# A minibinder on the strands of an endospore appendage protein

The binder covered a surface of an endospore appendages core domain-containing protein from the Bacillus cereus group. It was made mostly of strands, with exposed isoleucines and phenylalanines bordered by charged residues and a loop. All structures and binding changes described here were computed, and none was observed experimentally.

Target sequence: MTIKNCKPKAPCLAFPCDIPTPCPPPPPPSPSPVCEVICNEICGNILLNDHVATLEIWKGKISEKTTITISLFNSSTNNGSIRVMVTENTRGPTEFTVPPGNTVSATVNDAKSVIIFREGTSILKGTFCLKVCFAFSCGNKNF

Starting 65-residue binder, the first lead: QNYDFKVNYSGIERAAKRISAKLAAEFPDFVREVDKALNEDGDYEKGQDLIQAFVARLIEAKRAQ

The two are predicted to dock like this:
């Protein structure tokens, strides 16, 4: 099952496979693509309550690969945590919890949306900073 | 203001900052429009939509070269 055991390219549906094939060496690493990048950062205050218990603070609207850094501060006077979910185009989402009086940050490549949720039923105040970087013109151009 | 479409907020130091500074200088009305949406009108969603629409136009222009 693992790459260490060389998964046969042809479907080997019969168990067991008859031929132990030595693994070819892994290909050399490809050169990293070089992209132009445009970034912005917006910070804001949040208030979560019974009316707004879930808040989508960012949603990607363009097809280019987007890297997001989300930093969320949960006020020390709050009686509950704030949960952050960053959805991704190719992987399962990144989630983390921000306890009262704490700031937690995450950087997620290939992000699709950022959603925050209050945990519990108390009113929660906080702040966030959202840095969004759009990568485009990707290729072997040096920047 | 910073040069990275960071209308009233700071951003990360990257090569894109120099590119964004040129674009901000070329499009002062756009920067002013985003700043109005975010800070005067308090319309966060509009501000984000404006930025992404502008970025989409820049990407299209670069691909057409």
């Amino acid at each position: 099952m693992t790459i260490k055991n060389c998964k046969p390219k042809a479907p080997c549906l019969a168990f067991p496979c008859d031929i132990p094939t030595p693994c070819p060496p892994p290909p050399p690493p490809s050169p990293s693509p070089v992209c132009e990048v445009i970034c912005n950062e917006i910070c804001g205050n949040i208030l979560l309550n019974d009316h707004v218990a879930t808040l989508e603070i960012w949603k990607g609207k363009i097809s280019e690969k987007t890297t997001i850094t989300i930093s969320l501060f949960n006020s020390s006077t709050n009686n509950g945590s704030i949960r952050v979910m960053v959805t991704e185009n190719t992987r399962g989402p990144t989630e983390f919890t921000v306890p009262p009086g704490n700031t937690v940050s995450a950087t997620v490549n290939d992000a699709k949306s950022v959603i925050i949720f209050r945990e519990g039923t108390s009113i929660l105040k906080g702040t966030f900073c959202l840095k969004v970087c759009f990568a485009f013109s990707c290729g072997n151009k040096n920047f | 203001q910073n040069y990275d479409f960071k209308v009233n907020y700071s951003g990360i130091e990257r090569a894109a900052k120099r590119i964004s500074a040129k674009l901000a200088a070329e499009f002062p009305d756009f920067v002013r429009e985003v700043d109005k949406a975010l800070n005067e009108d308090g319309d966060y969603e509009k501000g984000q939509d404006l930025i992404q629409a502008f970025v989409a136009r820049l990407i299209e222009a670069k691909r057409a070269q």

The binder's third helix ran across this surface, from Tyr44 against target Ile42 to Lys62 against target Glu36. Each mutant was made from the current lead and compared with it.

## The first and third helices

Engineered into the current lead, I12M, A16L and I51L loosened predicted binding. Binder Ile12 and Ala16, in the first helix, had made no lasting target contact, while Ile51, in the third, had rested on target Asn40. The mutant could not be placed reliably on the target, so its new contacts were unknown.

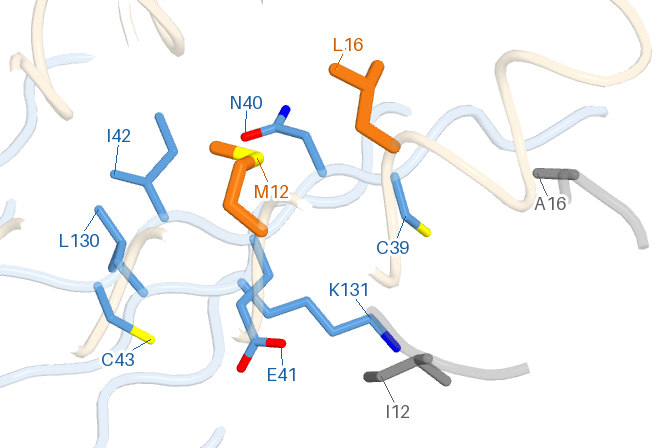
I12M and A16L laid onto the earlier pose near target Cys39, Asn40 and Ile42, with old side chains gray, new ones orange and target residues blue. Only one of the repeated predictions is pictured each time, with dashes for its possible hydrogen bonds; the description keeps to bonds found in a majority of the models.

The next mutant carried D4V, Y9H and A56R, and the predicted verdict was destabilizing. Binder Asp4 sat in a loop without steady contacts, Tyr9 grazed target Cys43, and Ala56 grazed target Ile62. No dependable pose emerged, though a long, charged arginine may have suited that isoleucine poorly.

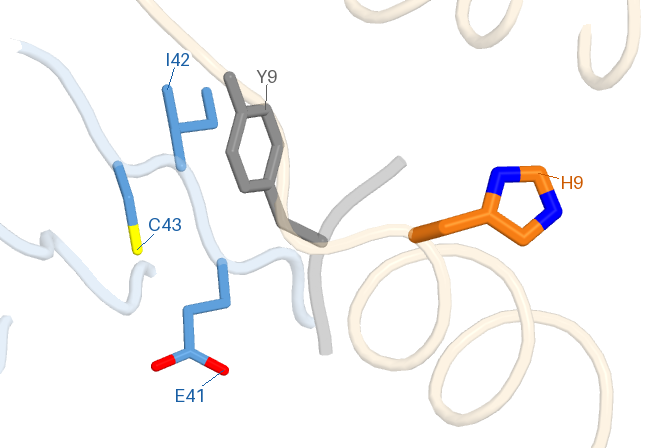
Y9H beside target Glu41, Ile42 and Cys43.

With A16L and Q52Y, the binder was predicted to underperform the lead by a wide margin. Binder Gln52, midway along the third helix, had hydrogen-bonded to the backbone of target Lys59 and Lys61 and packed against Lys61 and Phe134. The pose became uncertain, plausibly because a rigid tyrosine could not reproduce the amide's bonds.

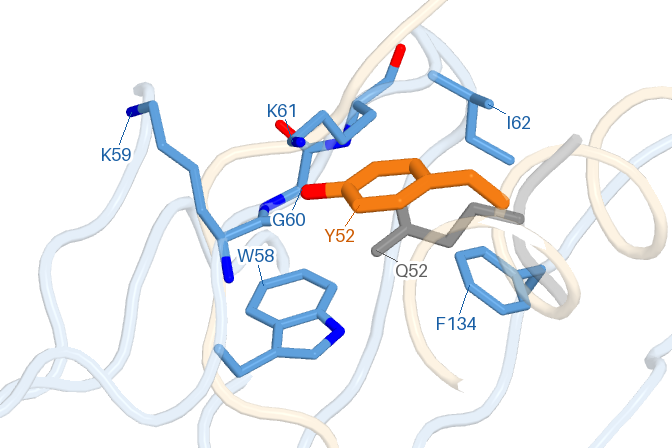
Q52Y laid onto the earlier pose near target Lys59, Lys61 and Phe134.

## The charged rim and the helix center

Introducing S20V and D49E greatly weakened modelled binding. Binder Ser20, in a loop, had only brushed target Cys39, but Asp49 in the third helix had formed a salt bridge with target Lys61. Glutamate kept the charge, so its extra length or the valine may have been responsible; the unresolved pose could not distinguish them.

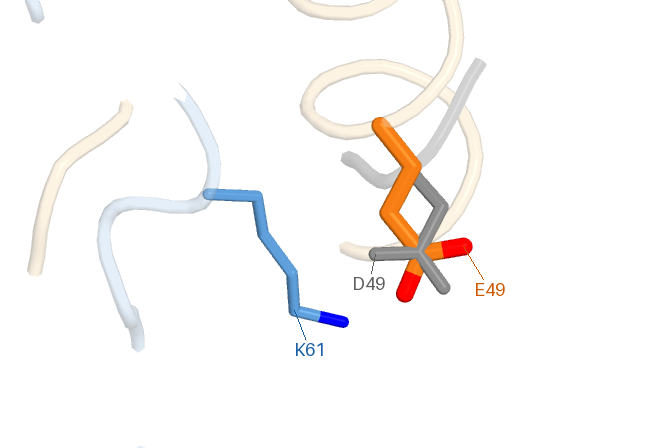
D49E laid onto the earlier pose beside target Lys61.

R14N with R63M was computed to destabilize binding. Binder Arg14, in the first helix, had no persistent contact, and Arg63, at the end of the third, lay just within reach of target Glu64. Both positive charges disappeared, and the complex was poorly defined. Such sparse contacts explained little.

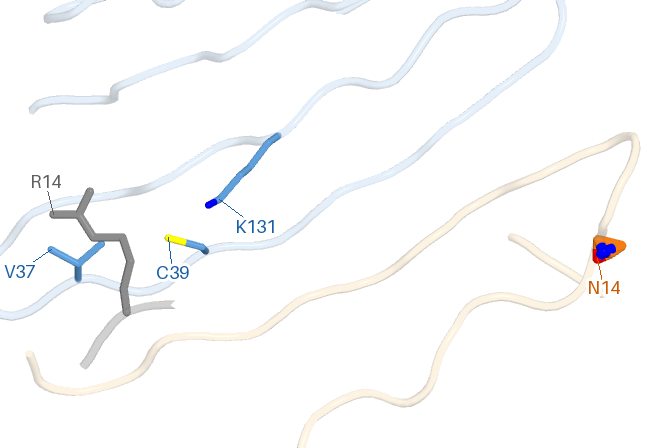
R14N laid onto the earlier pose near target Val37, Cys39 and Lys131.

The mutant combining R14Q, Q52M and V55K fell far below the lead in predicted binding and had no trustworthy pose. Methionine lacked the amide with which binder Gln52 had held the target backbone. Lysine put a charge where binder Val55 had nestled against target Ile62 and Phe134. Either could have been costly.

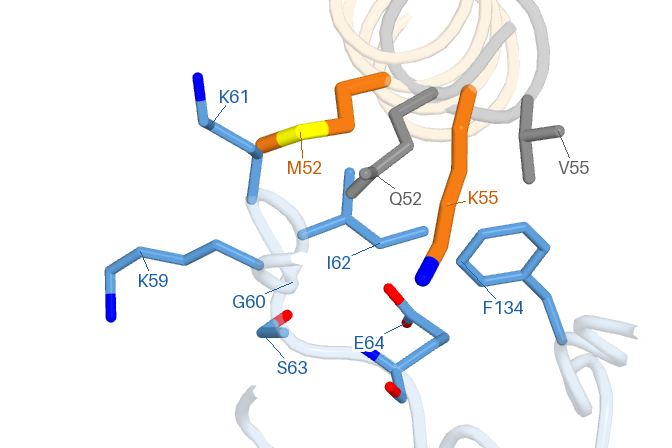
Q52M and V55K laid onto the earlier pose near target Lys61, Ile62 and Phe134.

Built into the lead, D4E and Q48R sharply loosened predicted binding. Binder Gln48, in the third helix, had lain against target Ile42. The mutant's placement was unclear, but arginine may have been too large or too charged there. A contribution from the loop glutamate could not be excluded.

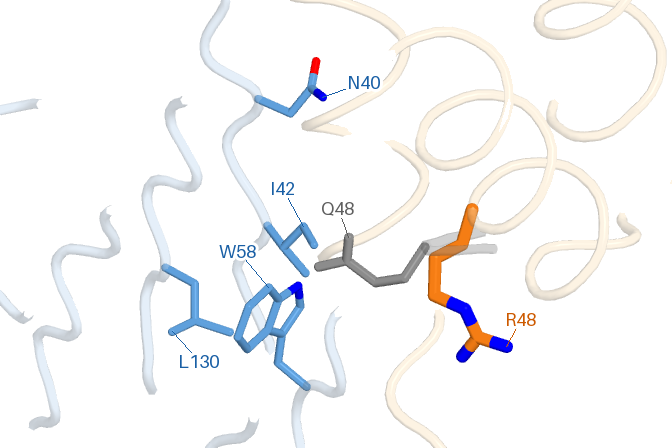
Q48R near target Asn40, Ile42 and Trp58.

For Q48T, Q52E and K62E, the computed verdict was strongly destabilizing, with no settled pose. Threonine shortened the side chain facing target Ile42, and glutamate at binder position 52 could not donate hydrogen bonds like glutamine. Binder Lys62 had packed on target Phe136 and paired with Glu36, so reversing its charge probably invited repulsion.

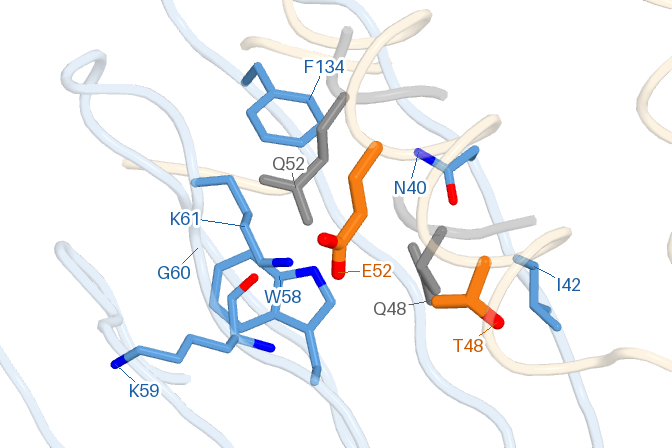
Q52E and Q48T laid onto the earlier pose near target Ile42, Lys59 and Lys61.

Carrying K6D and V55I, the binder was predicted to perform much like the lead, which was retained. Position 6, in the binder's short strand, had no steady contact with either side chain. The pose shifted, and binder Ile55 kept target Phe134 while exchanging Ile62 for Ile38. This hydrophobic patch apparently tolerated a slightly larger branched residue.

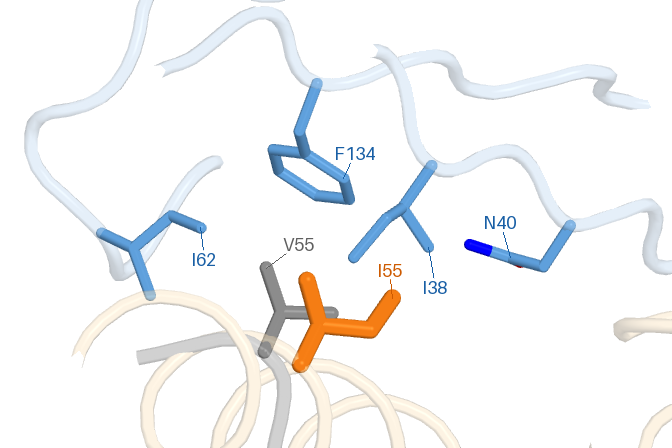
V55I among target Ile38, Ile62 and Phe134.

## The ends of the third helix and the target loop

Adding I59Y and R63Y greatly reduced predicted affinity. Binder Ile59 had packed against target Glu64 and Phe136, with Arg63 also near Glu64. The tyrosines may have crowded this end of the site, although no reliable pose was available to show it.

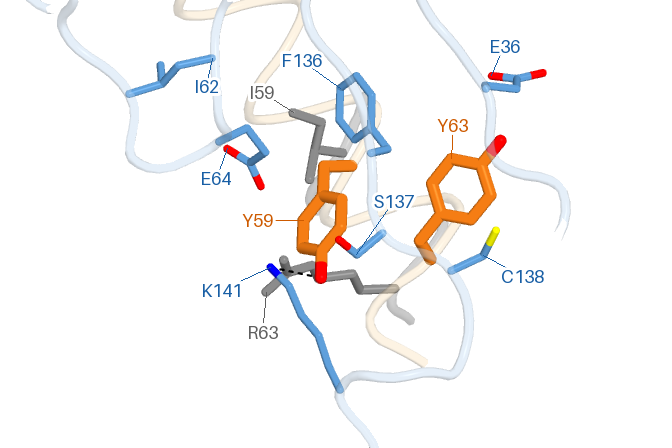
I59Y and R63Y near target Glu36, Glu64 and Phe136.

Y9Q, I12M and Y44K together were modelled as severely destabilizing and left the pose undetermined. The first-helix positions had contributed little contact. Binder Tyr44, however, had covered target Ile42, Ile57 and Phe128 and hydrogen-bonded to the Ile57 backbone. Lysine seemed a poor substitute for that broad ring.

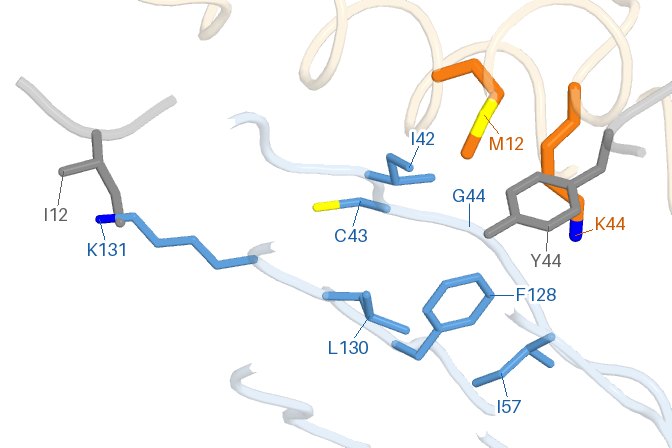
Y44K and I12M near target Ile42, Ile57 and Phe128.

With Q52H and I59L, the binder trailed the lead badly in the prediction, and its position was again doubtful. Histidine could hydrogen-bond, but perhaps not with the geometry that target Lys59 and Lys61 required. Leucine also altered the shape presented to target Phe136.

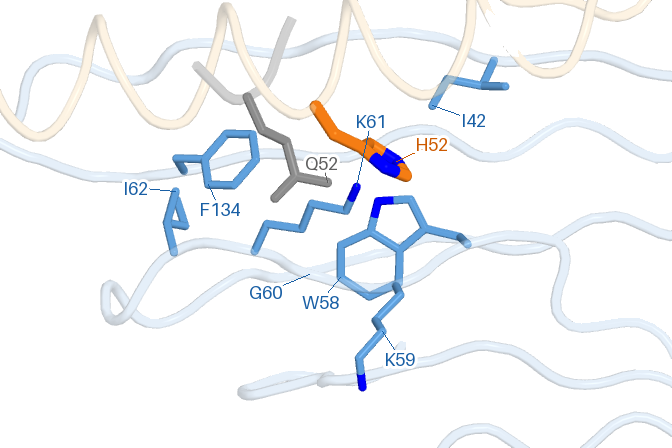
Q52H near target Lys59, Lys61 and Phe134.

Placed in the lead, D4E and Q52N weakened computed binding drastically, leaving no credible pose. Asparagine kept the amide of binder Gln52 but may have been too short to reach the target backbone. Every replacement of Gln52 had now fared very poorly, though always alongside other changes.

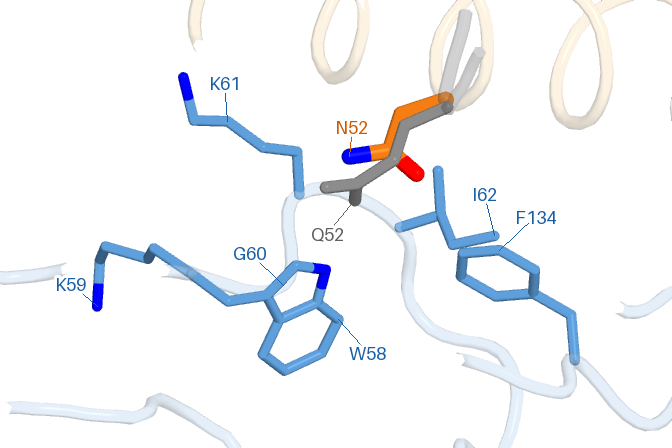
Q52N laid onto the earlier pose near target Lys59, Gly60 and Lys61.

## The binder's N-terminal segment and the target strand

The combination of K6V, A16L and R63Q was predicted to be destabilizing. Binder Lys6 and Ala16 had lacked stable contacts, and Arg63 had only skimmed target Glu64. With the new pose uncertain, the contacts offered no explanation, though A16L had also appeared in earlier weakened mutants.

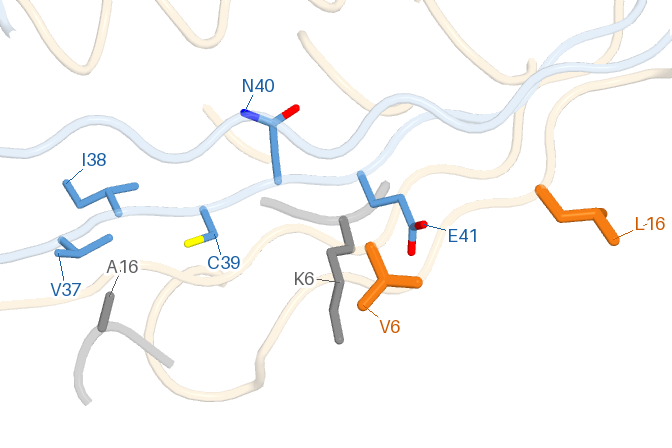
K6V and A16L laid onto the earlier pose near target Ile38, Cys39 and Asn40.

With D4G, Y9F and G11M, the binder was predicted to outperform the lead by a wide margin, and it became the current lead. The pose shifted. Binder Gly4 now brushed target Cys43 and Gly44, Phe9 lost the tyrosine's glancing contact with Cys43, and Met11 in the first helix packed on target Cys39.

Unchanged residues moved as well. Binder Phe5 met target Gly44, Val7 met Ile42, and the Lys6 backbone hydrogen-bonded to that of Cys43, while binder Ile51 left target Asn40. Glycine's flexibility may have let the binder's strand pair with the target's, which would fit the poorer results with valine and glutamate at position 4. No mutant isolated that effect.

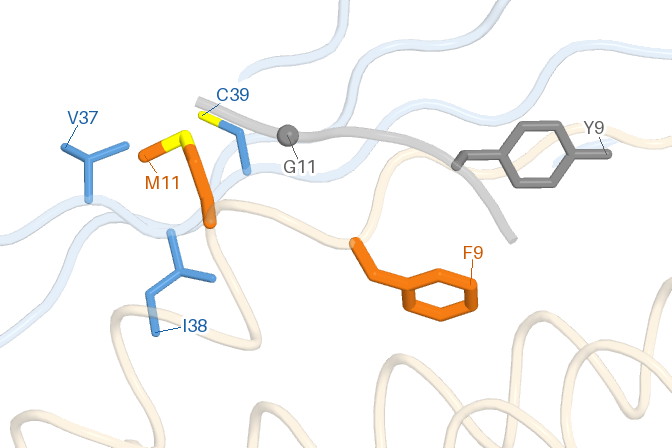
G11M and Y9F near target Val37, Ile38 and Cys39, with the old binder laid onto the new pose.

Engineered into this lead, M11G and A21P tightened predicted binding, and both were carried forward. The restored binder Gly11 only grazed target Ile38 and Cys39, but binder Ile12 gained packing on target Asn40, and Val55 on Ile38. The methionine was thus dispensable here, and removing it may have let the helix settle closer. Position 21, in the binder's second helix, had no steady contact before or after, so any effect of proline was presumably indirect.

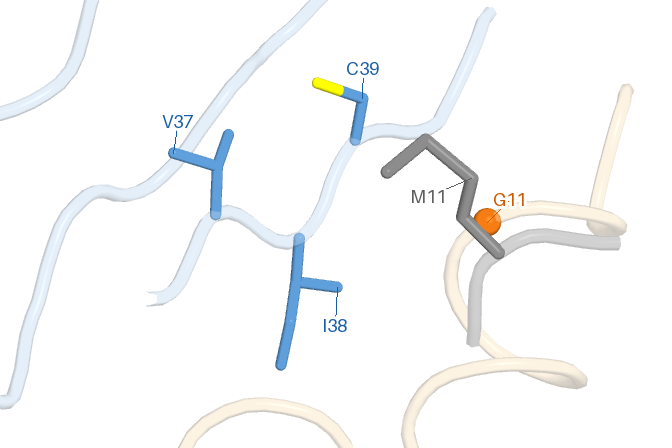
M11G beside target Val37, Ile38 and Cys39.

For V7F with E45Q, the predicted verdict was neutral, and the lead stood. Binder Phe7 packed on target Ile42 as valine had, and Gln45, like the glutamate, only approached target Lys61. Binder Phe9 gained target Asn40 and Ile51 gained Ile42, but Phe5 and Leu38 lost Ile42, and Asp49 lost its packing on Lys61. The larger ring seemed merely to redistribute contacts.

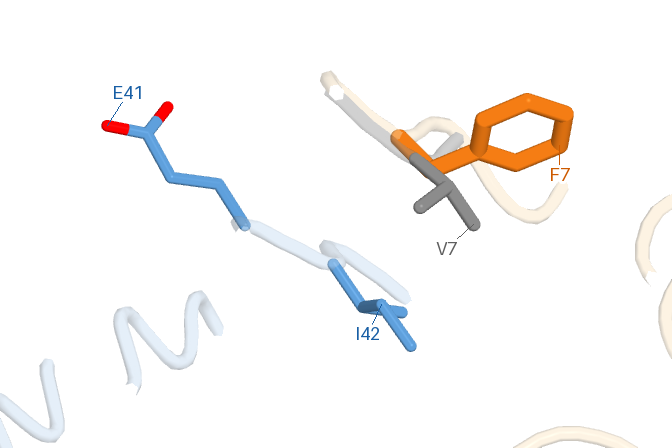
V7F beside target Glu41 and Ile42.

## The whole interface

The best design was the lead produced by M11G and A21P. It differed from the start by D4G, Y9F and A21P, had a confidently modelled interface, and was predicted to bind far better.

Final sequence: QNYGFKVNFSGIERAAKRISPKLAAEFPDFVREVDKALNEDGDYEKGQDLIQAFVARLIEAKRAQ

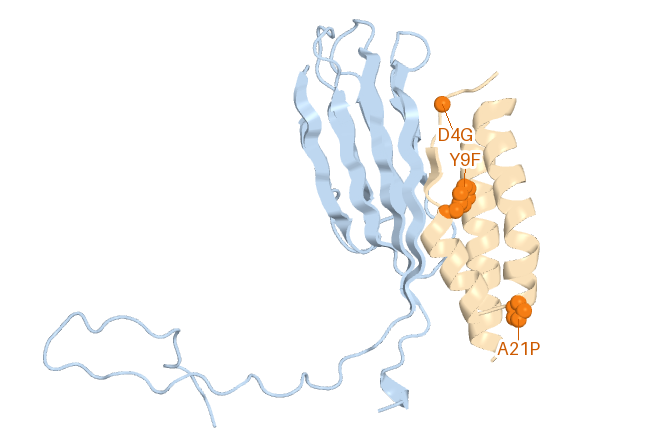
The final complex, with the target pale blue, the binder pale orange and side chains that differ from the start as orange spheres.

The predictions favored a binder that paired its short strand with the target's, through backbone hydrogen bonds from binder Lys6 to target Cys43 and from binder Asn8 to target Glu41. Glycines at binder positions 4 and 11 accompanied the best fit. Binder Phe5, Val7, Leu38 and Tyr44 supplied hydrophobic cover for target Ile42, and the first helix added Ile12, Ala15 and Ile19 against target Asn40, Ile38 and Phe136, respectively.

Along the third helix, the predictions favored an aromatic hydrogen-bonding residue at 44, glutamine at 52 for the target loop's backbone, and aliphatic side chains at 55, 56, 58 and 59 over target Ile38, Ile62, Phe134 and Phe136. At the rim, binder Asp49 complemented target Lys61, binder Arg18 and Lys62 paired with target Glu36, and binder Arg63 with target Glu64. Although the changes were always tested in combination, the predictions argued against replacing Gln52, placing charges on the hydrophobic patches, reversing rim charges or crowding the helix end with aromatic rings.